Biochemist: What is the target?

Structural biologist: A winged helix-turn-helix domain-containing protein from an unclassified Sphingorhabdus, possibly just one domain of it. The site spans a helix, neighbouring strands and loops. Every structure and change in binding here is computed, not measured.

Biochemist: The binder is a nanobody, and numbering runs sequentially along each chain.

Target: MNRLERSVTIHEQTVILTAKEFDLTEMFFKNTDRTLSRHYIMQTIWRTTATLATRTLDMHISRVRAKLDLRSENGFRISTVFGYGYRLELRSKP

Starting binder: QVQLQESGGGLVQAGGSLRLSCAASGSISDDIYVGWYRQAPGKQREFVAISFARIKAYAGSVKGRFTISRDNAKNTVYLQMNSLEPEDTAVYYCNVSRDRRDYWGQGTQVTVSA

Backbone model:
């Protein structure tokens, strides 16, 4: 296994994240149910405010969604807040 | 507000095992991020293991050797470390993130001799 890759176990299945995918995941796990703007996420993870770089964020969100949201039983999802950014939602809410 | 106290570090020979504990002064639940990070001399702090909801994640260098667990009734997080190697030598830190605040322990030294 590449030492720079991250192993994540979800529902007894292992997926591999790149360093940026893991950093993004960590940020959402520490900010559950908080809407995070695209610009805030880009500044925090990629250390840039360039508007064109938000396509990079959207692509990484798509990859993280696919890798982490494969099993709905894990109790979370990343939702798009249209026109603004993203939010990790916990499905264990009553 | 949350105070964290690590214990269980020490000196161990390569191939040995240690179990780290982190006692939290406040309640932890499955929707609270808990994790172990480590910092070796001259290096940046790196993640080792995290537990959040039903997800556990591990750094590639420790997968299969380390296991994070928690006991929410005791507000305690554990890191079982098996098959220790000299490169696992570091100060290990407990991390809890709740209410959008990060809490860190003081750290416990793990030293693995060849």
């Amino acid at each position: 296994m590449n030492r720079l890759e991250r192993s994540v176990t979800i529902h007894e299945q292992t997926v591999i994240l790149t360093a940026k995918e893991f950093d993004l995941t960590e940020m959402f796990f520490k900010n559950t149910d908080r809407t995070l703007s695209r610009h805030y996420i880009m500044q925090t993870i990629w250390r840039t405010t360039a508007t064109l770089a938000t396509r990079t964020l959207d692509m990484h969100i798509s990859r993280v969604r696919a890798k982490l949201d494969l099993r709905s039983e894990n109790g979370f999802r990343i939702s798009t807040v249209f026109g603004y950014g993203y939010r990790l939602e916990l499905r264990s809410k009553p | 507000q949350v105070q964290l106290q690590e214990s269980g570090g020490g000196l161990v020979q390569a191939g040995g095992s240690l179990r780290l504990s982190c006692a939290a002064s406040g309640s932890i639940s499955d929707d609270i991020y808990v994790g172990w990070y480590r910092q070796a001399p001259g290096k940046q702090r790196e993640f080792v293991a995290i537990s959040f909801a039903r997800i556990k994640a591990y750094a590639g260098s420790v997968k299969g050797r380390f296991t994070i667990s928690r006991d929410n009734a005791k507000n305690t997080v554990y890191l079982q470390m098996n098959s220790l190697e000299p490169e696992d030598t570091a100060v290990y830190y407990c991390n809890v993130s709740r209410d959008r605040r990060d809490y860190w322990g003081q750290g416990t030294q793990v030293t693995v001799s060849a």

How do they meet?

Structural biologist: Binder F47, I50, F52 and I55 cover a hydrophobic patch around target F22 and F29. Binder K56 and Y58 pair backbones with target T9 and S7. Binder Y33 and Y37 hydrogen-bond to target E26, while CDR3 surrounds target K30. This design is our first incumbent, the best so far.

Biochemist: Are R54E and S97Y together favourable or unfavourable for binding?

Structural biologist: Strongly unfavourable, by prediction. In the incumbent, R54 in CDR2 grazes target T9, E73 and N74, and S97 in CDR3 rests against target K30. The variant has no reliable pose. Charge reversal near E73 or crowding at K30 could be responsible.

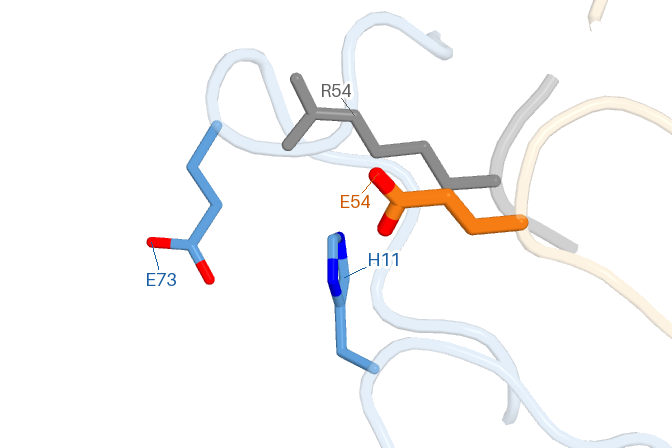
R54E near target H11 and E73, with the old side chain gray, the new one orange and target residues blue. Throughout, dashed lines are the polar contacts of just the one model drawn; the discussion ignores those that don't recur across predictions.

Biochemist: Hypothetically, would F52G make the binder worse or better?

Structural biologist: Much worse, the prediction says. This CDR2 ring lies against target F29, T32, L88 and L90. Glycine removes it and loosens the backbone, which plausibly explains why no convincing complex emerges.

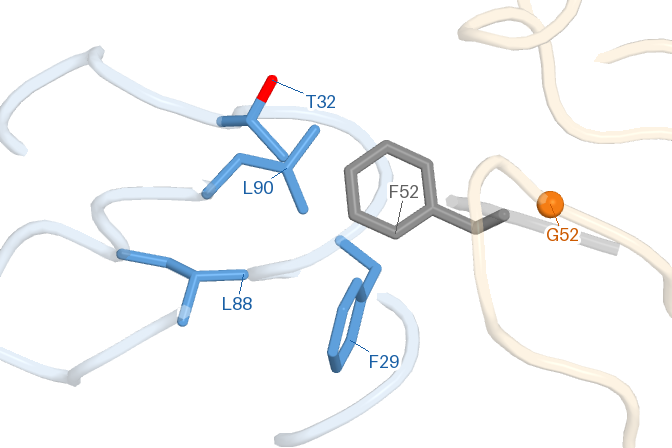
F52G with target F29, T32, L88 and L90.

Biochemist: Can you tell me whether N95E damages the interface?

Structural biologist: Yes, predicted binding suffers. N95 in CDR3 hydrogen-bonds to target K30. Glutamate makes a salt bridge there but also sits near target E26, and binder D102 loses its packing against K30. Repulsion from E26 probably outweighs the new attraction.

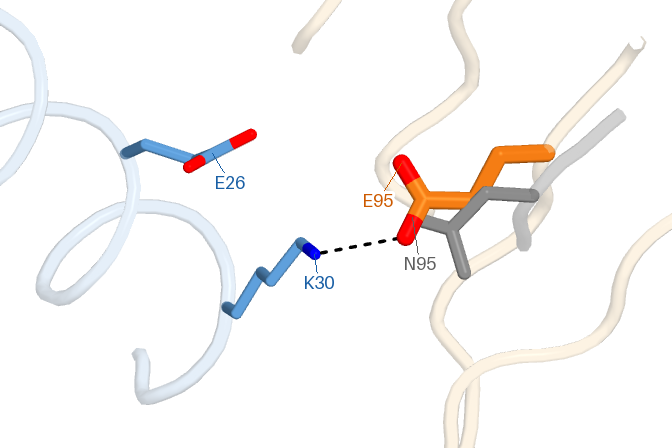
N95E with target E26 and K30.

Biochemist: Is the combination of F52I, N95L, S97T and D102Y favourable?

Structural biologist: It is predicted to be very unfavourable, and the binder cannot be placed with confidence. It removes the ring beside target F29, along with the side chains that give target K30 a hydrogen bond and a salt bridge. With four mutations, none can be singled out.

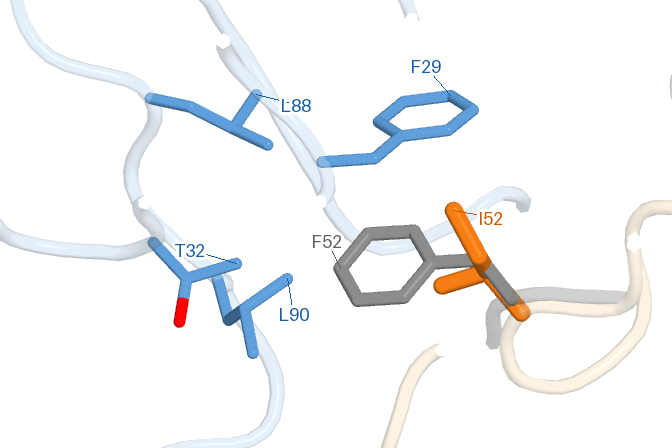
F52I with target F29, T32, L88 and L90, the variant laid onto the incumbent's pose.

Biochemist: Would the nanobody be a worse or a better binder with Y58L?

Structural biologist: Neither, as modelled, so the incumbent stays. Y58 in CDR2 bonds to target S7 through its backbone. Leucine only brushes target S7, V8 and T9, without that bond. The tyrosine ring seems dispensable, though the contacts don't explain why losing the bond costs so little.

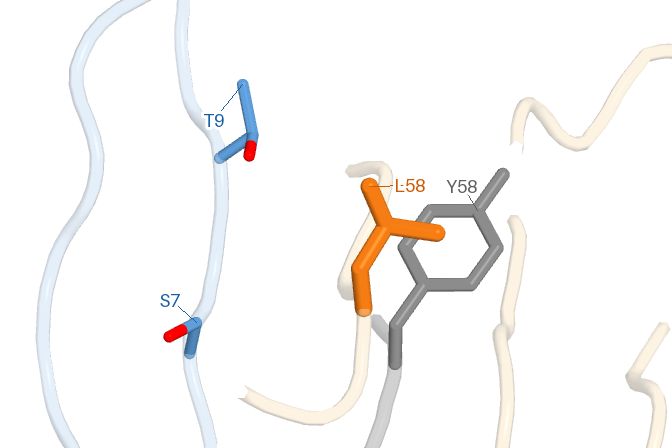
Y58L with target S7 and T9.

Biochemist: Do I55V and D102I damage the interface?

Structural biologist: Yes, binding is expected to suffer. The binder shifts, and position 55 in CDR2 leaves target I10, F29 and F76 for Q13 and L68. I102 still touches target K30 but cannot form the salt bridge. Binder Y33 and I50 lose packing on the helix, and new contacts by binder F47 and F52 apparently don't compensate. Either mutation could drive the shift.

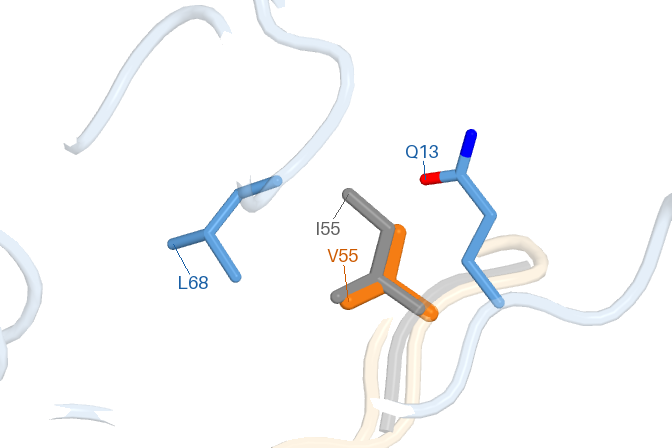
I55V with target Q13 and L68, the old binder laid onto the new pose.

Biochemist: Is S97Y alone favourable or unfavourable?

Structural biologist: Unfavourable in the prediction. Tyrosine lies against target K30 as serine does, but binder N95 loses its hydrogen bond to that lysine and D102 its packing. Binder Y58 gains a bond to target S7, yet the ring probably crowds K30's partners. The drop is smaller than with R54E included, suggesting that the charge reversal adds harm.

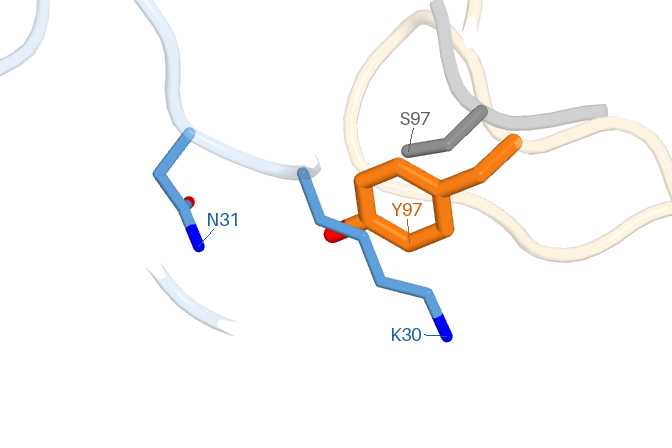
S97Y with target K30 and N31.

Biochemist: Suppose we make Y33M, K56S, R100H and D102Q. Worse or better?

Structural biologist: Predicted to be far worse, with no dependable pose. In the incumbent, Y33 in CDR1 bonds to target E26 and covers F29 and K30, K56 pairs with target T9, and R100 touches target R34. Losing both the tyrosine and D102's charge may weaken the hold on the helix, but the effects cannot be separated.

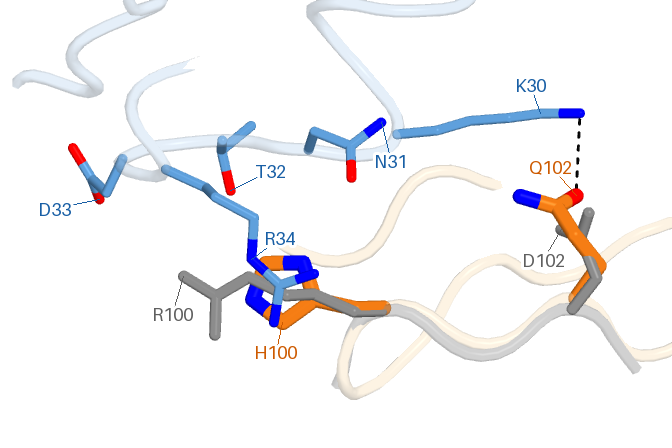
R100H and D102Q with target K30, N31, T32, D33 and R34.

Biochemist: Can you say whether A53L with S97T harms the interface?

Structural biologist: No, the pair is predicted to benefit binding, and it becomes the incumbent. A53 in CDR2 hardly reaches target N74, whereas leucine settles against G75 and F76. T97 keeps its contact with target K30 and adds a hydrogen bond. Binder F52 loses touch with target L90, and D102 its packing on K30, though the salt bridge survives. Either mutation could supply the gain.

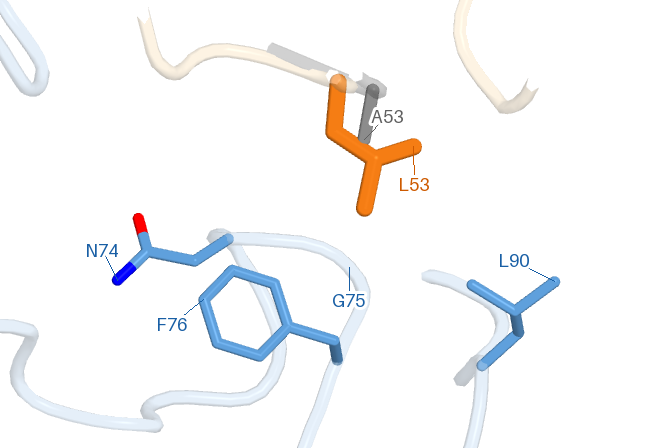
A53L with target N74, G75, F76 and L90.

Biochemist: Are F52Y and I55Q favourable or unfavourable?

Structural biologist: Unfavourable, as computed. Y52 stays on target F29 and hydrogen-bonds to T32. Q55 keeps target I10 and F76 but loses F29, while binder L53 and R54 lose target G75 and H11, respectively. Both mutations put polar groups into a hydrophobic patch, where shedding water may cost more than one bond repays.

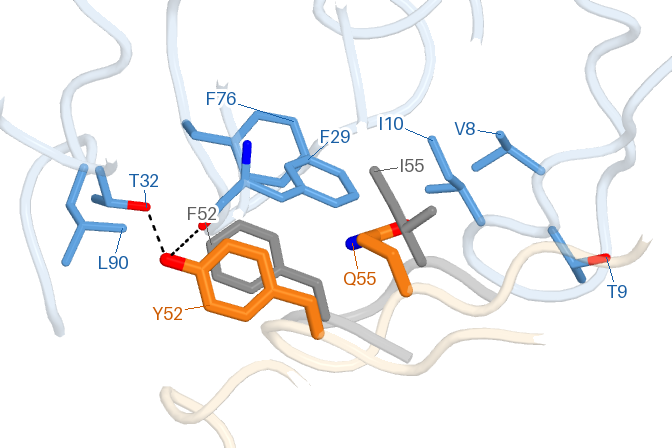
I55Q and F52Y with target I10, F29, T32 and F76 among the residues drawn.

Biochemist: Would A57R with Y58H make it a worse binder or a better one?

Structural biologist: Much worse by prediction, and the pose becomes uncertain. A57 sits against target V8, right where the backbones pair. Since position 58 tolerates leucine, I suspect the long, charged arginine, but histidine is not tested alone.

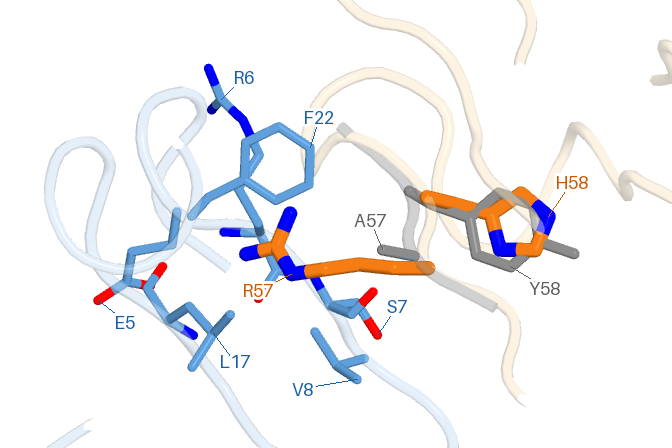
A57R and Y58H with target R6, S7, V8 and F22, the variant laid onto the incumbent's pose.

Biochemist: Does R100I damage the interface?

Structural biologist: No, predicted binding holds, and the incumbent stays. In that design, R100 in CDR3 bonds to the backbone of target T32 and D33 and leans on R34. Isoleucine keeps only the R34 contact. Perhaps removing a positive charge beside another arginine offsets the lost bonds.

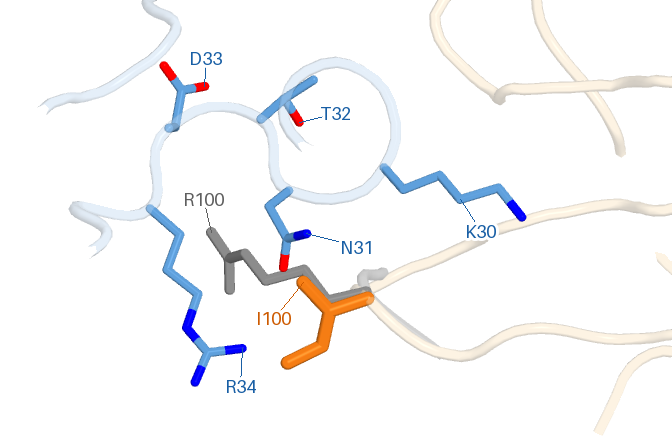
R100I with target T32, D33 and R34.

Biochemist: Is the set I50G, L53F, A59P and D102H favourable?

Structural biologist: Heavily unfavourable in the model, which finds no trustworthy placement. Glycine removes the side chain covering target F22 and F29, and histidine gives up the salt bridge to K30. Phenylalanine adds bulk near target F76, and proline constrains the backbone near E5 and R6. Any of these could contribute.

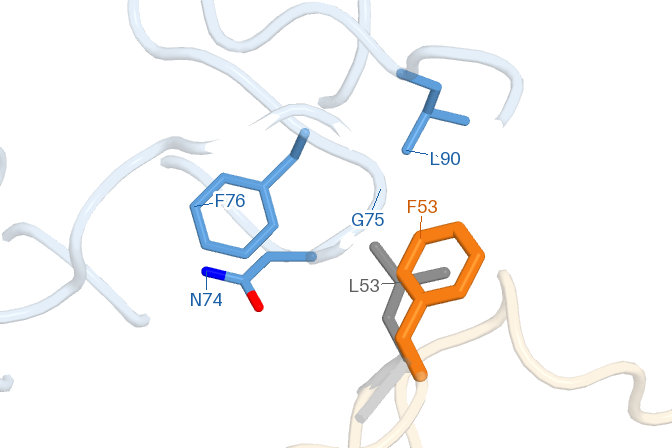
L53F with target N74, G75, F76 and L90, the variant laid onto the incumbent's pose.

Biochemist: Hypothetically, would D31N and A57V leave the binder worse off or better off?

Structural biologist: Neither is expected, so we keep the incumbent. Position 31 in CDR1 only skims target L90 either way, and position 57 trades target V8 for F22. Gains, such as binder F52 reaching target L90, seem to balance losses, such as binder I55 leaving target I10.

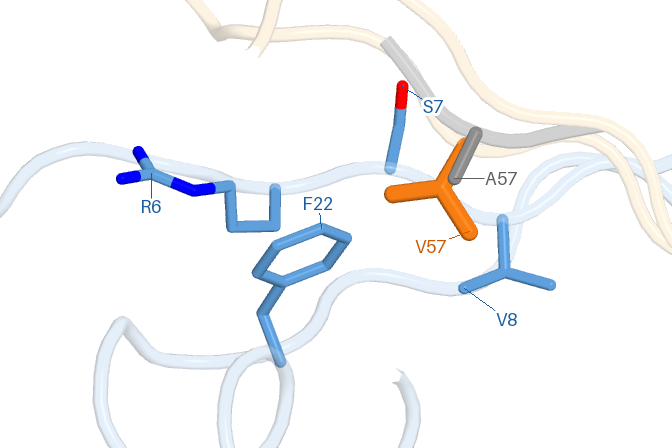
A57V with target R6, S7, V8 and F22.

Biochemist: Can you tell me whether I50F hurts the interface?

Structural biologist: No, it is predicted to help, and this variant is the new incumbent. Both residues at this CDR2 position contact target F22 and F29. The partners are unchanged, so I infer that the larger ring fills the space beside those two aromatics more completely.

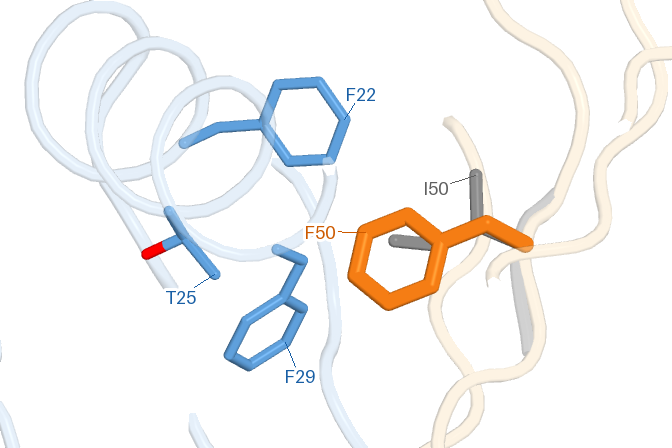
I50F with target F22, T25 and F29.

Biochemist: Are D31N, L53A, I55V and A59S favourable or unfavourable together?

Structural biologist: Favourable, the prediction says, and all four carry forward. N31 now rests on target L90 and S59 on target R6, both previously just grazed. V55 keeps target I10, F29 and F76. A53 largely withdraws from F76 as binder F52 reaches it, and binder R54 lets go of target H11. No mutation gets sole credit, but leucine 53 looks dispensable here. Valine can also fit at 55, which casts suspicion on D102I in the earlier pair.

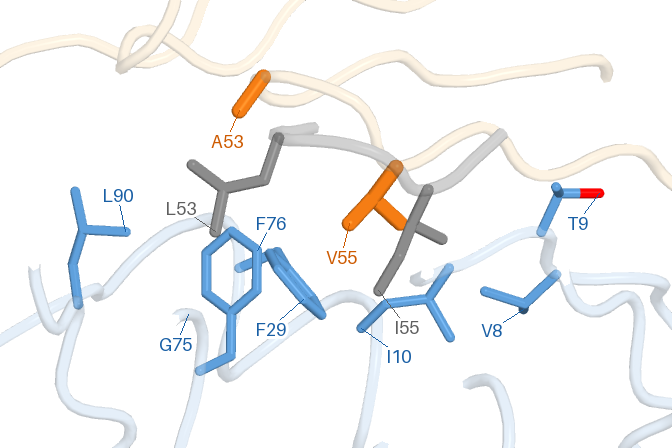
I55V and L53A with target I10, F29, G75 and F76 among the residues drawn.

Biochemist: Would F50L and F52I make the binder worse or better?

Structural biologist: Worse, as modelled, so the incumbent stands. L50 loses target F22 and scarcely meets F29. I52 keeps target F29 and T32 but swaps F76 for L90. The binder shifts, gaining contacts around target G75 and R91 while losing binder F47 on target R6 and V55 on I10. The smaller side chains probably seat less well on the aromatic patch.

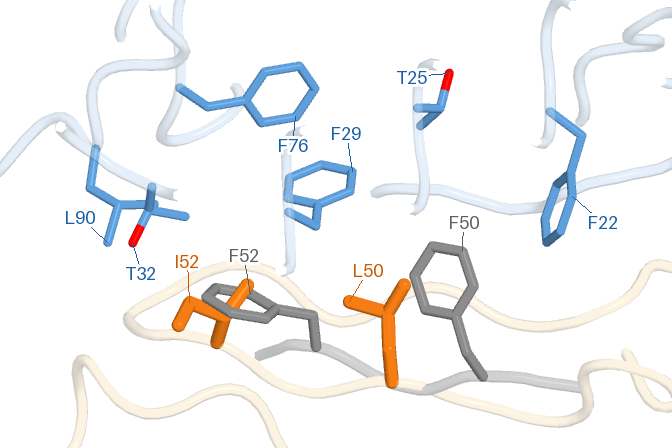
F52I and F50L with target F22, T25, F29, T32, F76 and L90.

Biochemist: Which design is best overall?

Structural biologist: The one carrying D31N, I50F, I55V, A59S and S97T, with position 53 back to alanine. It is predicted to bind far better than the start, with a confidently modelled interface.

Final binder: QVQLQESGGGLVQAGGSLRLSCAASGSISDNIYVGWYRQAPGKQREFVAFSFARVKAYSGSVKGRFTISRDNAKNTVYLQMNSLEPEDTAVYYCNVTRDRRDYWGQGTQVTVSA

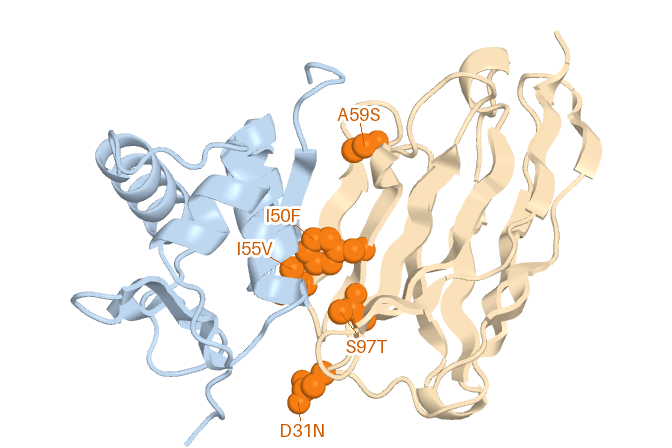
The whole final complex, with the target pale blue, the binder pale orange and side chains that differ from the start as orange spheres.

Biochemist: So what does this target want from a binder?

Structural biologist: The predictions favor hydrophobic cover for target F22, F29 and F76, with phenylalanines at binder 50 and 52, F47 alongside, and valine or isoleucine at 55. They favor compact polar partners for target K30, namely binder N95, T97 and the salt-bridging D102. The best design also keeps binder Y33 on the helix, Y37 bonded to target E26, and a small residue at 57 within the backbone pairing to target S7 and T9. Binder 58 and 100 each tolerate an aliphatic replacement. The predictions argue against stripping the hydrophobic patch or making it polar, putting a bulky ring at 97, or placing an acid at 95 near target E26. Every variant that replaces D102 also fares worse, though always alongside other mutations.